# Minibinder variants against a Nocardioides ANTAR domain-containing protein

The target was an ANTAR domain-containing protein from Nocardioides, possibly a single domain of it.

Target sequence: MSADAEPERSAREAALQDLAASAASTVPGADAVSITVRRDRSSMQTLAATAALAERADRLQYEFQEGPCYEAVTDNRFVLVNDLTAAVQYPRYAPRAVELGIGAQAAVQLLHDGENAGLNMYASTAGAFDRATVQIAELFASHAATLLGYAVQVEQLSEALQARTDIGMAVGMVMERYQLDRERAFAFLVRLSNNRNVKLRVLARQLIDGTFEGGTHDRP

Its site was mostly helical, combining a stretch near the N terminus with a longer, later stretch rich in nonpolar side chains. An 87-residue minibinder faced it with helices 1 and 3.

Starting binder: SALPRMLLRGIARAMKSEDPEEVLEELEERAEESEEETQELEEEVEEAGDDSEDARAAVEIKRLEYAGKRLQVKIAREMIEYMKRRR

Folding the sequences together gives this model.
Amino acid sequence: MSADAEPERSAREAALQDLAASAASTVPGADAVSITVRRDRSSMQTLAATAALAERADRLQYEFQEGPCYEAVTDNRFVLVNDLTAAVQYPRYAPRAVELGIGAQAAVQLLHDGENAGLNMYASTAGAFDRATVQIAELFASHAATLLGYAVQVEQLSEALQARTDIGMAVGMVMERYQLDRERAFAFLVRLSNNRNVKLRVLARQLIDGTFEGGTHDRP
Amino acid sequence: SALPRMLLRGIARAMKSEDPEEVLEELEERAEESEEETQELEEEVEEAGDDSEDARAAVEIKRLEYAGKRLQVKIAREMIEYMKRRR
């Protein structure tokens, strides 16, 4: 009865939003941050972004298959372009990025769940990212995925444990209220869950919190 | 997602602080407290002879929380050191 794939994926996506926000608030010079992933050779996706500017810049790089974000997830672990107006290696992307107000850009590889992902930093000011700043971002990225992995596992285990604890408490409440043994009390809760199309853990929480509204149809 | 946010915010606070070492010490104290809570729970479960799935999950949660706080301290320390040396 371990982790449901859908809650685990959603928790990871929320954690990536937190990571992007933290990087934007921590890394000097970064005005906007995004996290991208390469799903396969032709499929790249922005999973988190702190501003619309970053989403638009990411999309241009996908469309042109060109740019620091694109390179970080395909070839290089780290890419720095401190003056996009001089970035002749990006003849389609760089002019469009400059039109968006981006002067400098850096991308570092972020290992995430076996997929190639990148942490992308955008600055309006050319020269915003010195070498030391990019090395700090790389150090952050190299460890942050592991930290998020621990945190996601804690959340998932805690939710599962809380659900089982809540169900046990609700069973005990039903046992006392209706003078049922454990098996009959649990069966009653399962039947009620099915009849109301409400997940058992939600029903149990409602009973514990006193928000459950029972009718005569809900007798054991 | 409160725990990931809290761990990441601790790192950011250390990096932005006028006294990063004081913030780092606070993070270290919280990691030490987490270690103690983990050991205490491990002892309680062992003494009770509780081999239930719930007891194992509770212990694993504490172990992961401690591992996360240890790594948080490591990251904050390394980032602070890099910023000091690369001025």
């Amino acid at each position: 009865m371990s982790a449901d794939a859908e809650p685990e994926r959603s928790a990871r996506e929320a954690a990536l939003q937190d990571l992007a926000a933290s990087a934007a608030s921590t890394v000097p010079g970064a005005d906007a941050v995004s996290i991208t992933v390469r799903r396969d050779r032709s499929s790249m996706q922005t999973l988190a972004a702190t501003a619309a500017l970053a989403e638009r810049a990411d999309r241009l790089q996908y469309e042109f298959q060109e740019g620091p974000c694109y390179e970080a997830v395909t070839d290089n672990r780290f890419v720095l372009v401190n003056d996009l107006t001089a970035a002749v290696q990006y003849p389609r992307y760089a002019p469009r990025a400059v039109e968006l107000g981006i002067g400098a850009q850096a991308a570092v590889q972020l290992l995430h769940d076996g997929e190639n992902a990148g942490l992308n930093m955008y600055a309006s000011t050319a020269g915003a990212f010195d070498r030391a700043t990019v090395q700090i971002a790389e150090l952050f990225a190299s460890h942050a995925a592991t930290l998020l992995g621990y945190a996601v596992q804690v959340e998932q285990l805690s939710e599962a444990l809380q659900a089982r604890t809540d169900i046990g408490m609700a069973v005990g409440m039903v046992m006392e209220r209706y003078q049922l043994d454990r098996e009959r009390a649990f069966a009653f809760l399962v039947r009620l869950s099915n009849n109301r199309n409400v997940k058992l853990r939600v029903l149990a929480r409602q009973l514990i919190d006193g928000t459950f509204e029972g009718g005569t149809h809900d007798r054991p | 997602s409160a725990l990931p946010r809290m761990l990441l915010r601790g790192i950011a606070r250390a990096m932005k602080s006028e006294d990063p070492e004081e913030v780092l010490e606070e993070l270290e104290e919280r990691a030490e407290e987490s270690e103690e809570e983990t050991q205490e729970l491990e002892e309680e479960v062992e003494e009770a002879g509780d081999d239930s799935e719930d007891a194992r999950a509770a212990v694993e949660i504490k172990r992961l929380e401690y591992a996360g706080k240890r790594l948080q301290v490591k990251i904050a320390r390394e980032m602070i050191e890099y910023m000091k040396r690369r001025r």

All structures and binding outcomes here were computed, not measured. Each mutant was compared with the parent, the best design up to that point. Changes were always in the binder, and the residues a binder position touched were the target's.

## 1. p.Ala57Ile

Ala57, in helix 3, only grazed the target's Arg164. Predicted binding was stronger for the p.Ala57Ile mutant than for the parent, and the change was kept. Ile57 rested against Leu157 and Leu161, probably covering nonpolar surface beyond alanine's reach. Elsewhere, binder Ile11 gained contact with Phe140, while binder Met79 lost Ile136.

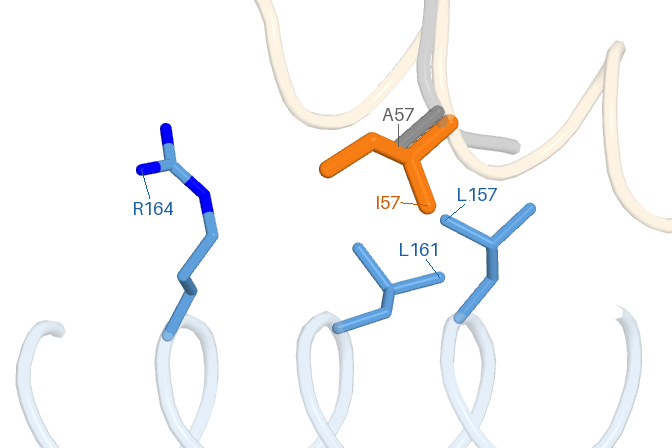
The p.Ala57Ile change, with the old side chain gray, the new one orange and target Leu157, Leu161 and Arg164 blue. The close-ups each come from a single predicted structure, whose polar contacts are dashed; a bond that most other predictions lack is treated as absent in the text.

## 2. p.Leu3Ile

Leu3, in helix 1, lay against Ala151 and Val154. With p.Leu3Ile, modelled affinity fell, and the parent stood. Isoleucine kept both partners, so those contacts did not explain the drop, although binder Pro4 lost Glu155 and binder Ile11 lost Phe140.

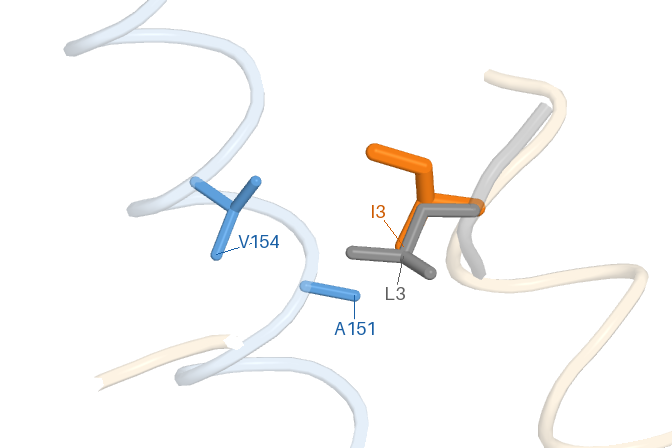
The p.Leu3Ile change beside target Ala151 and Val154.

## 3. p.Asp54Trp

Asp54, in helix 3, touched Leu161 and formed a salt bridge with Arg164. The p.Asp54Trp change greatly diminished predicted affinity and was dropped. Tryptophan could not be placed reliably, but losing the charge pair and adding a bulky ring were both plausible costs.

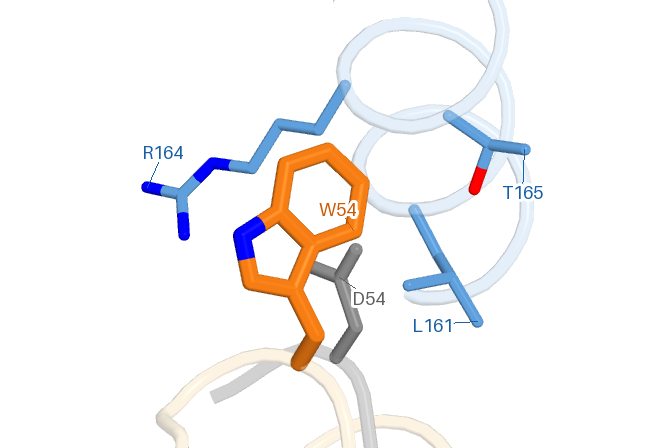
The p.Asp54Trp change with target Leu161, Arg164 and Thr165.

## 4. p.Met79Phe

Met79, in helix 3, nestled against Thr26, Leu139 and Phe140. Computed binding was weaker for p.Met79Phe than for the parent, so methionine stayed. Phe79 touched only Ile136, and binder Ile11 lost Phe140. A rigid ring probably could not follow flexible methionine between the two stretches of the site.

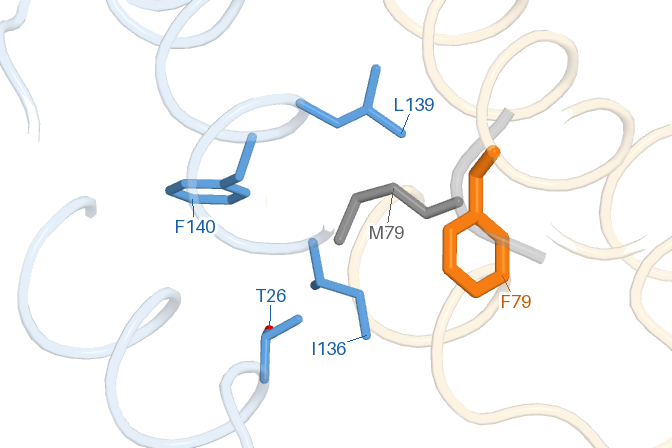
The p.Met79Phe change among target Thr26, Ile136, Leu139 and Phe140.

## 5. p.Leu7Ile

Leu7, in helix 1, leaned on Leu147. With p.Leu7Ile, expected affinity fell, and leucine was retained. Ile7 scarcely reached Leu147, and binder Leu3, Pro4 and Ile11 each lost a partner. Branching closer to the backbone may have shortened the side chain's reach and shifted the helix.

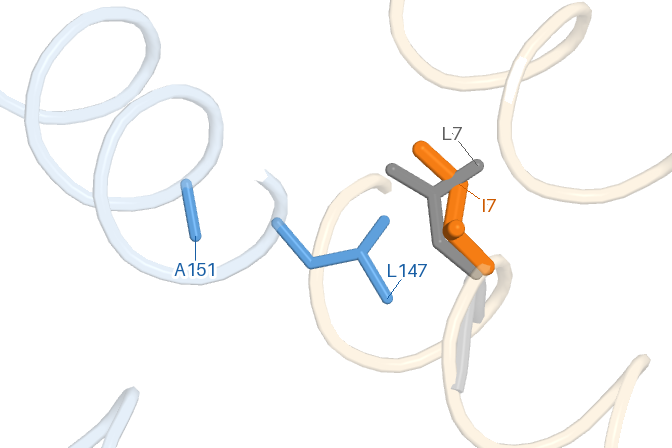
The p.Leu7Ile change near target Leu147 and Ala151.

## 6. p.Tyr82Ile

Tyr82, late in helix 3, contacted Ala132, Gln135 and Ile136 and hydrogen-bonded to Gln135. The p.Tyr82Ile change greatly enhanced predicted affinity and joined the parent. Ile82 kept those partners without the hydrogen bond, and binder Met79 regained Ile136, suggesting that a compact nonpolar residue fitted better. Binder Pro4 lost Glu155 and binder Ile11 lost Phe140 here too, so these losses were unlikely to explain the earlier declines.

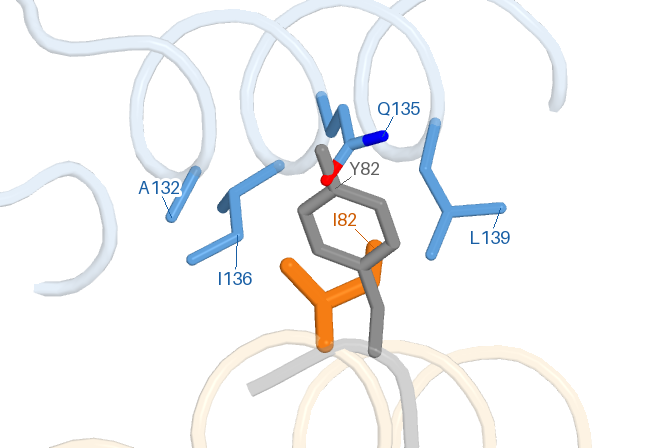
The p.Tyr82Ile change with target Ala132, Gln135, Ile136 and Leu139.

## 7. p.Pro4Leu

Pro4, early in helix 1, sat against Ala15 and Ala151. Modelled binding was stronger for p.Pro4Leu, which became the parent. Leu4 kept both alanines and added Leu147 and Leu148, probably burying more hydrophobic surface. Binder Leu8 gave up a backbone hydrogen bond to Ser22.

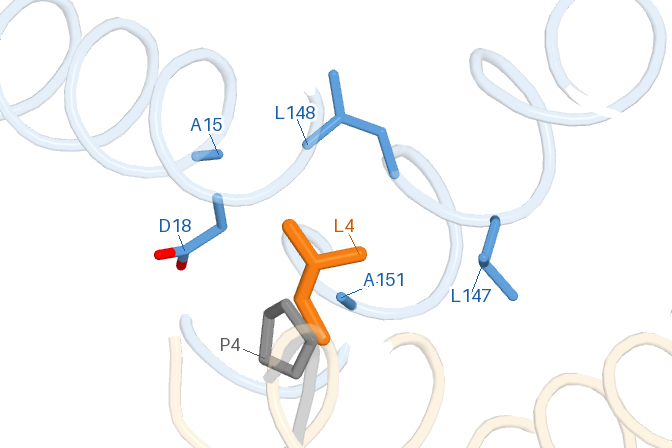
The p.Pro4Leu change among target Ala15, Leu147, Leu148 and Ala151.

## 8. p.Glu65Lys

Glu65, in helix 3, touched Val154. The p.Glu65Lys change left predicted affinity essentially intact and was not adopted. Lysine also touched Val154, suggesting that the contact relied on the side chain's carbon stem more than its charge.

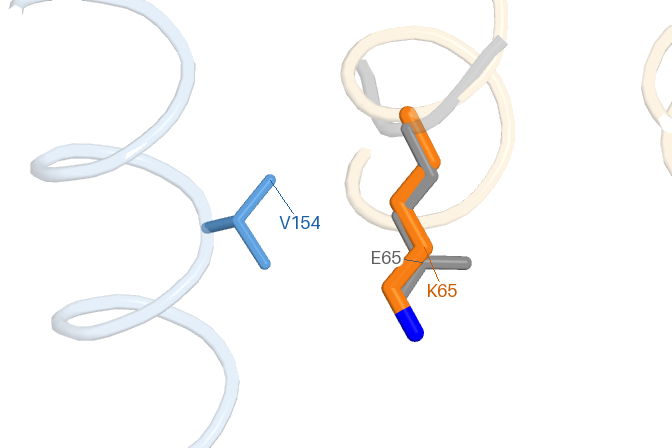
The p.Glu65Lys change beside target Val154.

## 9. p.Ile61Trp

Ile61, in helix 3, pressed against Leu157 and Ser158. With p.Ile61Trp, computed affinity fell sharply, and isoleucine stayed. Trp61 added Val154, but binder Leu4, Asp54 and Ala67 lost Leu148, Leu161 and Tyr150, respectively. Although other contacts formed, the large ring probably forced the binder to sit differently.

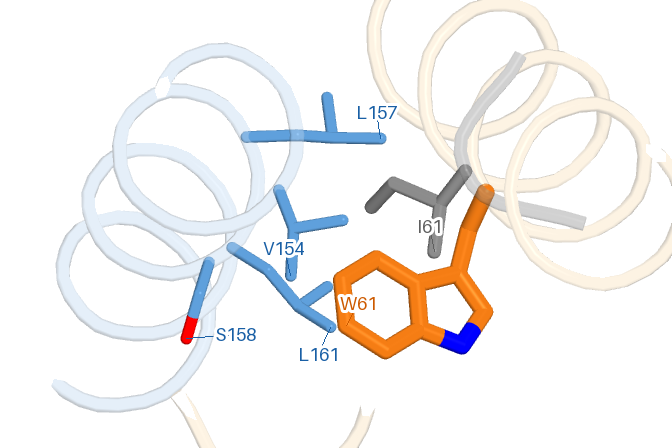
The p.Ile61Trp change with target Val154, Leu157, Ser158 and Leu161.

## 10. p.Ile82Tyr

Ile82 lay against Ala132, Gln135 and Ile136, and p.Ile82Tyr restored the starting residue. Predicted binding was weaker than for the parent, which kept isoleucine. Tyrosine recovered its hydrogen bond to Gln135, but it and binder Met79 and Met83 all lost Ile136. Nonpolar packing there appeared to matter more than the polar bond.

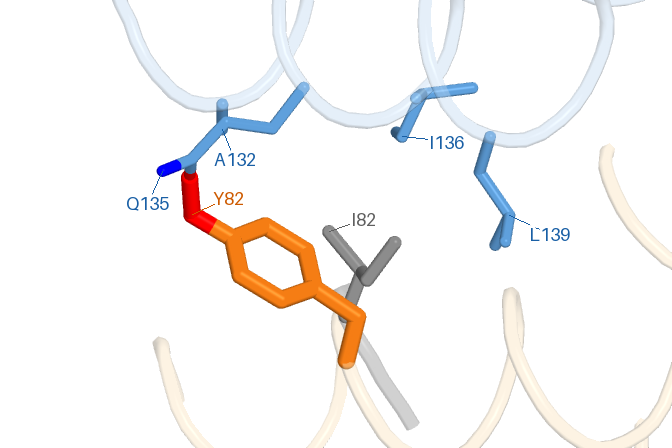
The p.Ile82Tyr change near target Ala132, Gln135, Ile136 and Leu139.

## 11. p.Glu65Leu

Glu65 still rested on Val154. The p.Glu65Leu change left modelled affinity about the same and was set aside. Leucine made the same contact, while binder Leu4 lost Ala151. Acidic, basic and nonpolar residues thus fared alike, as might be expected at an interface edge.

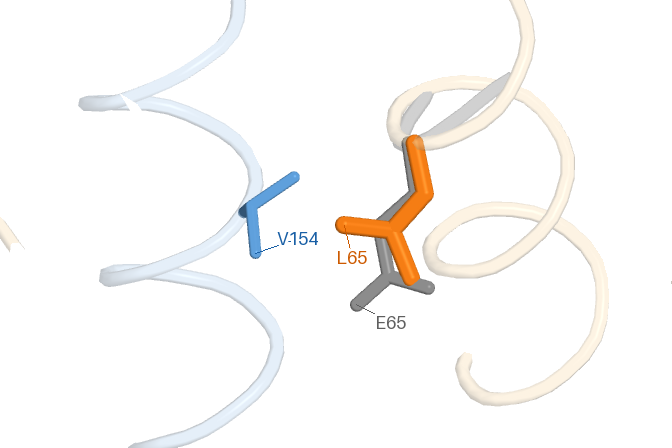
The p.Glu65Leu change beside target Val154.

## 12. p.Ser1Ile

Ser1, in the N-terminal loop, brushed Asp18, Ala151 and Glu155. With p.Ser1Ile, expected affinity stayed roughly where it was, and the parent stood. Ile1 skimmed the same residues plus Ala11 and Ala15, probably too loosely to matter. Binder Leu4 also reached Leu19.

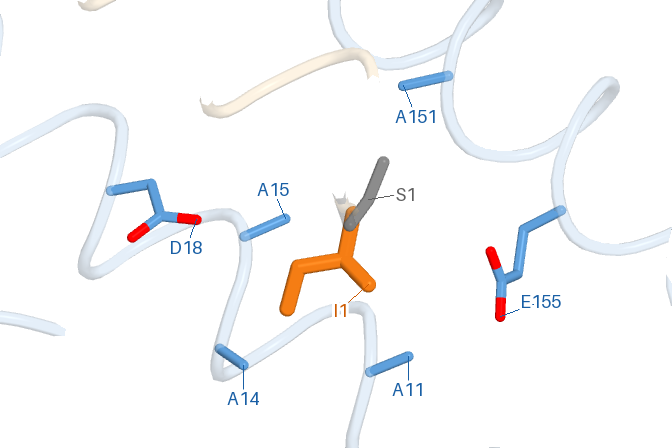
The p.Ser1Ile change with target Ala11, Ala15, Asp18, Ala151 and Glu155.

## 13. p.Asp54Glu

Asp54 paired with Arg164 and lay against Leu161. Computed binding for p.Asp54Glu was about level with the parent, so aspartate remained. Glu54 preserved both interactions and also leaned on Arg164. Either acid apparently sufficed for the salt bridge.

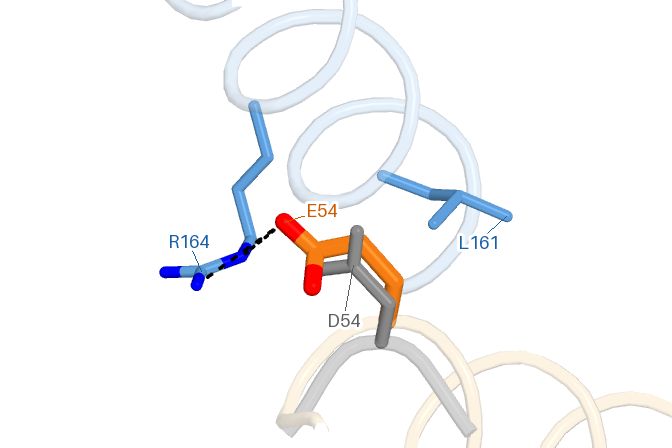
The p.Asp54Glu change beside target Leu161 and Arg164.

## 14. p.Leu8Tyr

Leu8, in helix 1, contacted Asp18, Leu19, Ser22 and Phe140. With p.Leu8Tyr, predicted affinity hardly moved, and leucine was retained. Tyr8 traded Asp18 for Leu147, amid several gains and losses elsewhere. There seemed to be room for a ring, but no net benefit.

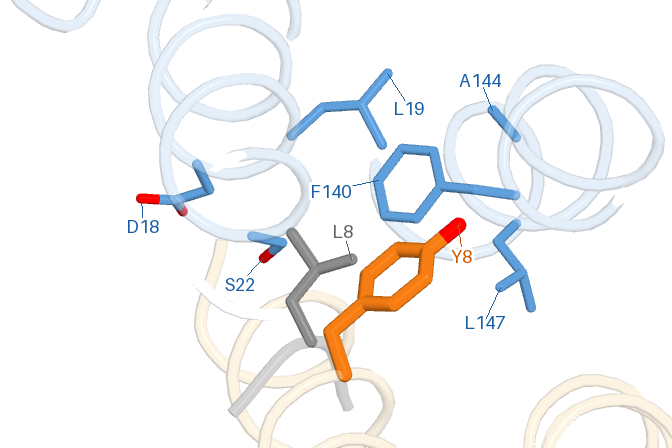
The p.Leu8Tyr change among target Asp18, Leu19, Ser22, Phe140 and Leu147.

## 15. p.Ser1Tyr

Ser1 made only glancing contact with Asp18, Ala151 and Glu155. The p.Ser1Tyr change left computed affinity much as it was and was not carried forward. Tyr1 settled against Ala11, Ala15, Ala151 and Val152, while binder Leu4 lost Ala151. Added contact at a presumably mobile chain end may have been worth little.

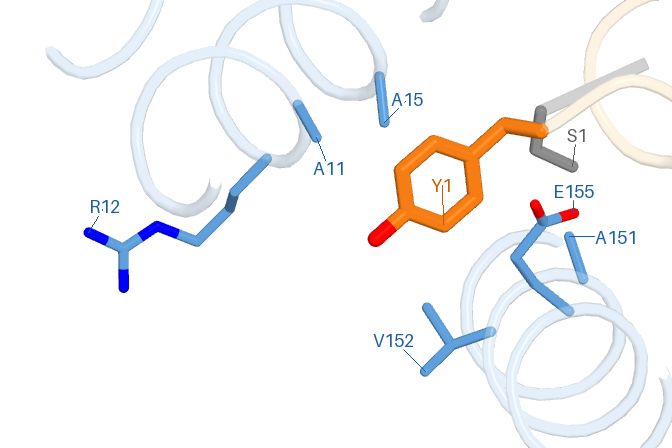
The p.Ser1Tyr change near target Ala11, Ala15, Ala151 and Val152.

## 16. p.Leu64Tyr

Leu64, in helix 3, touched Tyr150, Gln153 and Val154. Modelled binding for p.Leu64Tyr was similar to the parent's, and leucine stayed. Tyr64 exchanged Val154 for Leu157, which binder Glu60 no longer touched, so packing seemed merely redistributed.

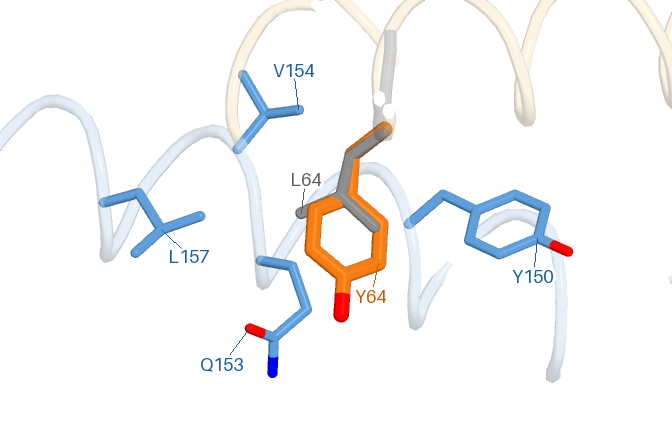
The p.Leu64Tyr change with target Tyr150, Gln153, Val154 and Leu157.

## The best design and what the target favored

The best design carried p.Pro4Leu + p.Ala57Ile + p.Tyr82Ile. Its interface was modelled with confidence, and its predicted binding was far stronger than the starting binder's.

Final binder: SALLRMLLRGIARAMKSEDPEEVLEELEERAEESEEETQELEEEVEEAGDDSEDARIAVEIKRLEYAGKRLQVKIAREMIEIMKRRR

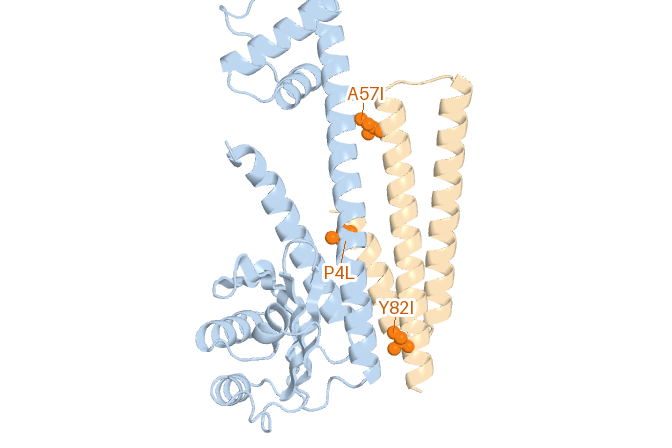
The whole final complex, with the target pale blue, the binder pale orange and side chains differing from the start as orange spheres.

The predictions favored medium-sized aliphatic residues on the target's nonpolar patches: binder Leu4 against Leu147 and Leu148, Ile57 against Leu157 and Leu161, and Ile82 against Ile136. They also favored an acid of either length at binder position 54, opposite Arg164.

Shape appeared to matter as much as hydrophobicity. In the binder, leucine was preferred to isoleucine at positions 3 and 7, and the aromatic residues to avoid were tryptophan at 54 or in place of Ile61, phenylalanine in place of Met79, and tyrosine at 82. Binder positions 1, 8, 64 and 65 tolerated the changes tried, with no clear predicted gain even where new contacts formed.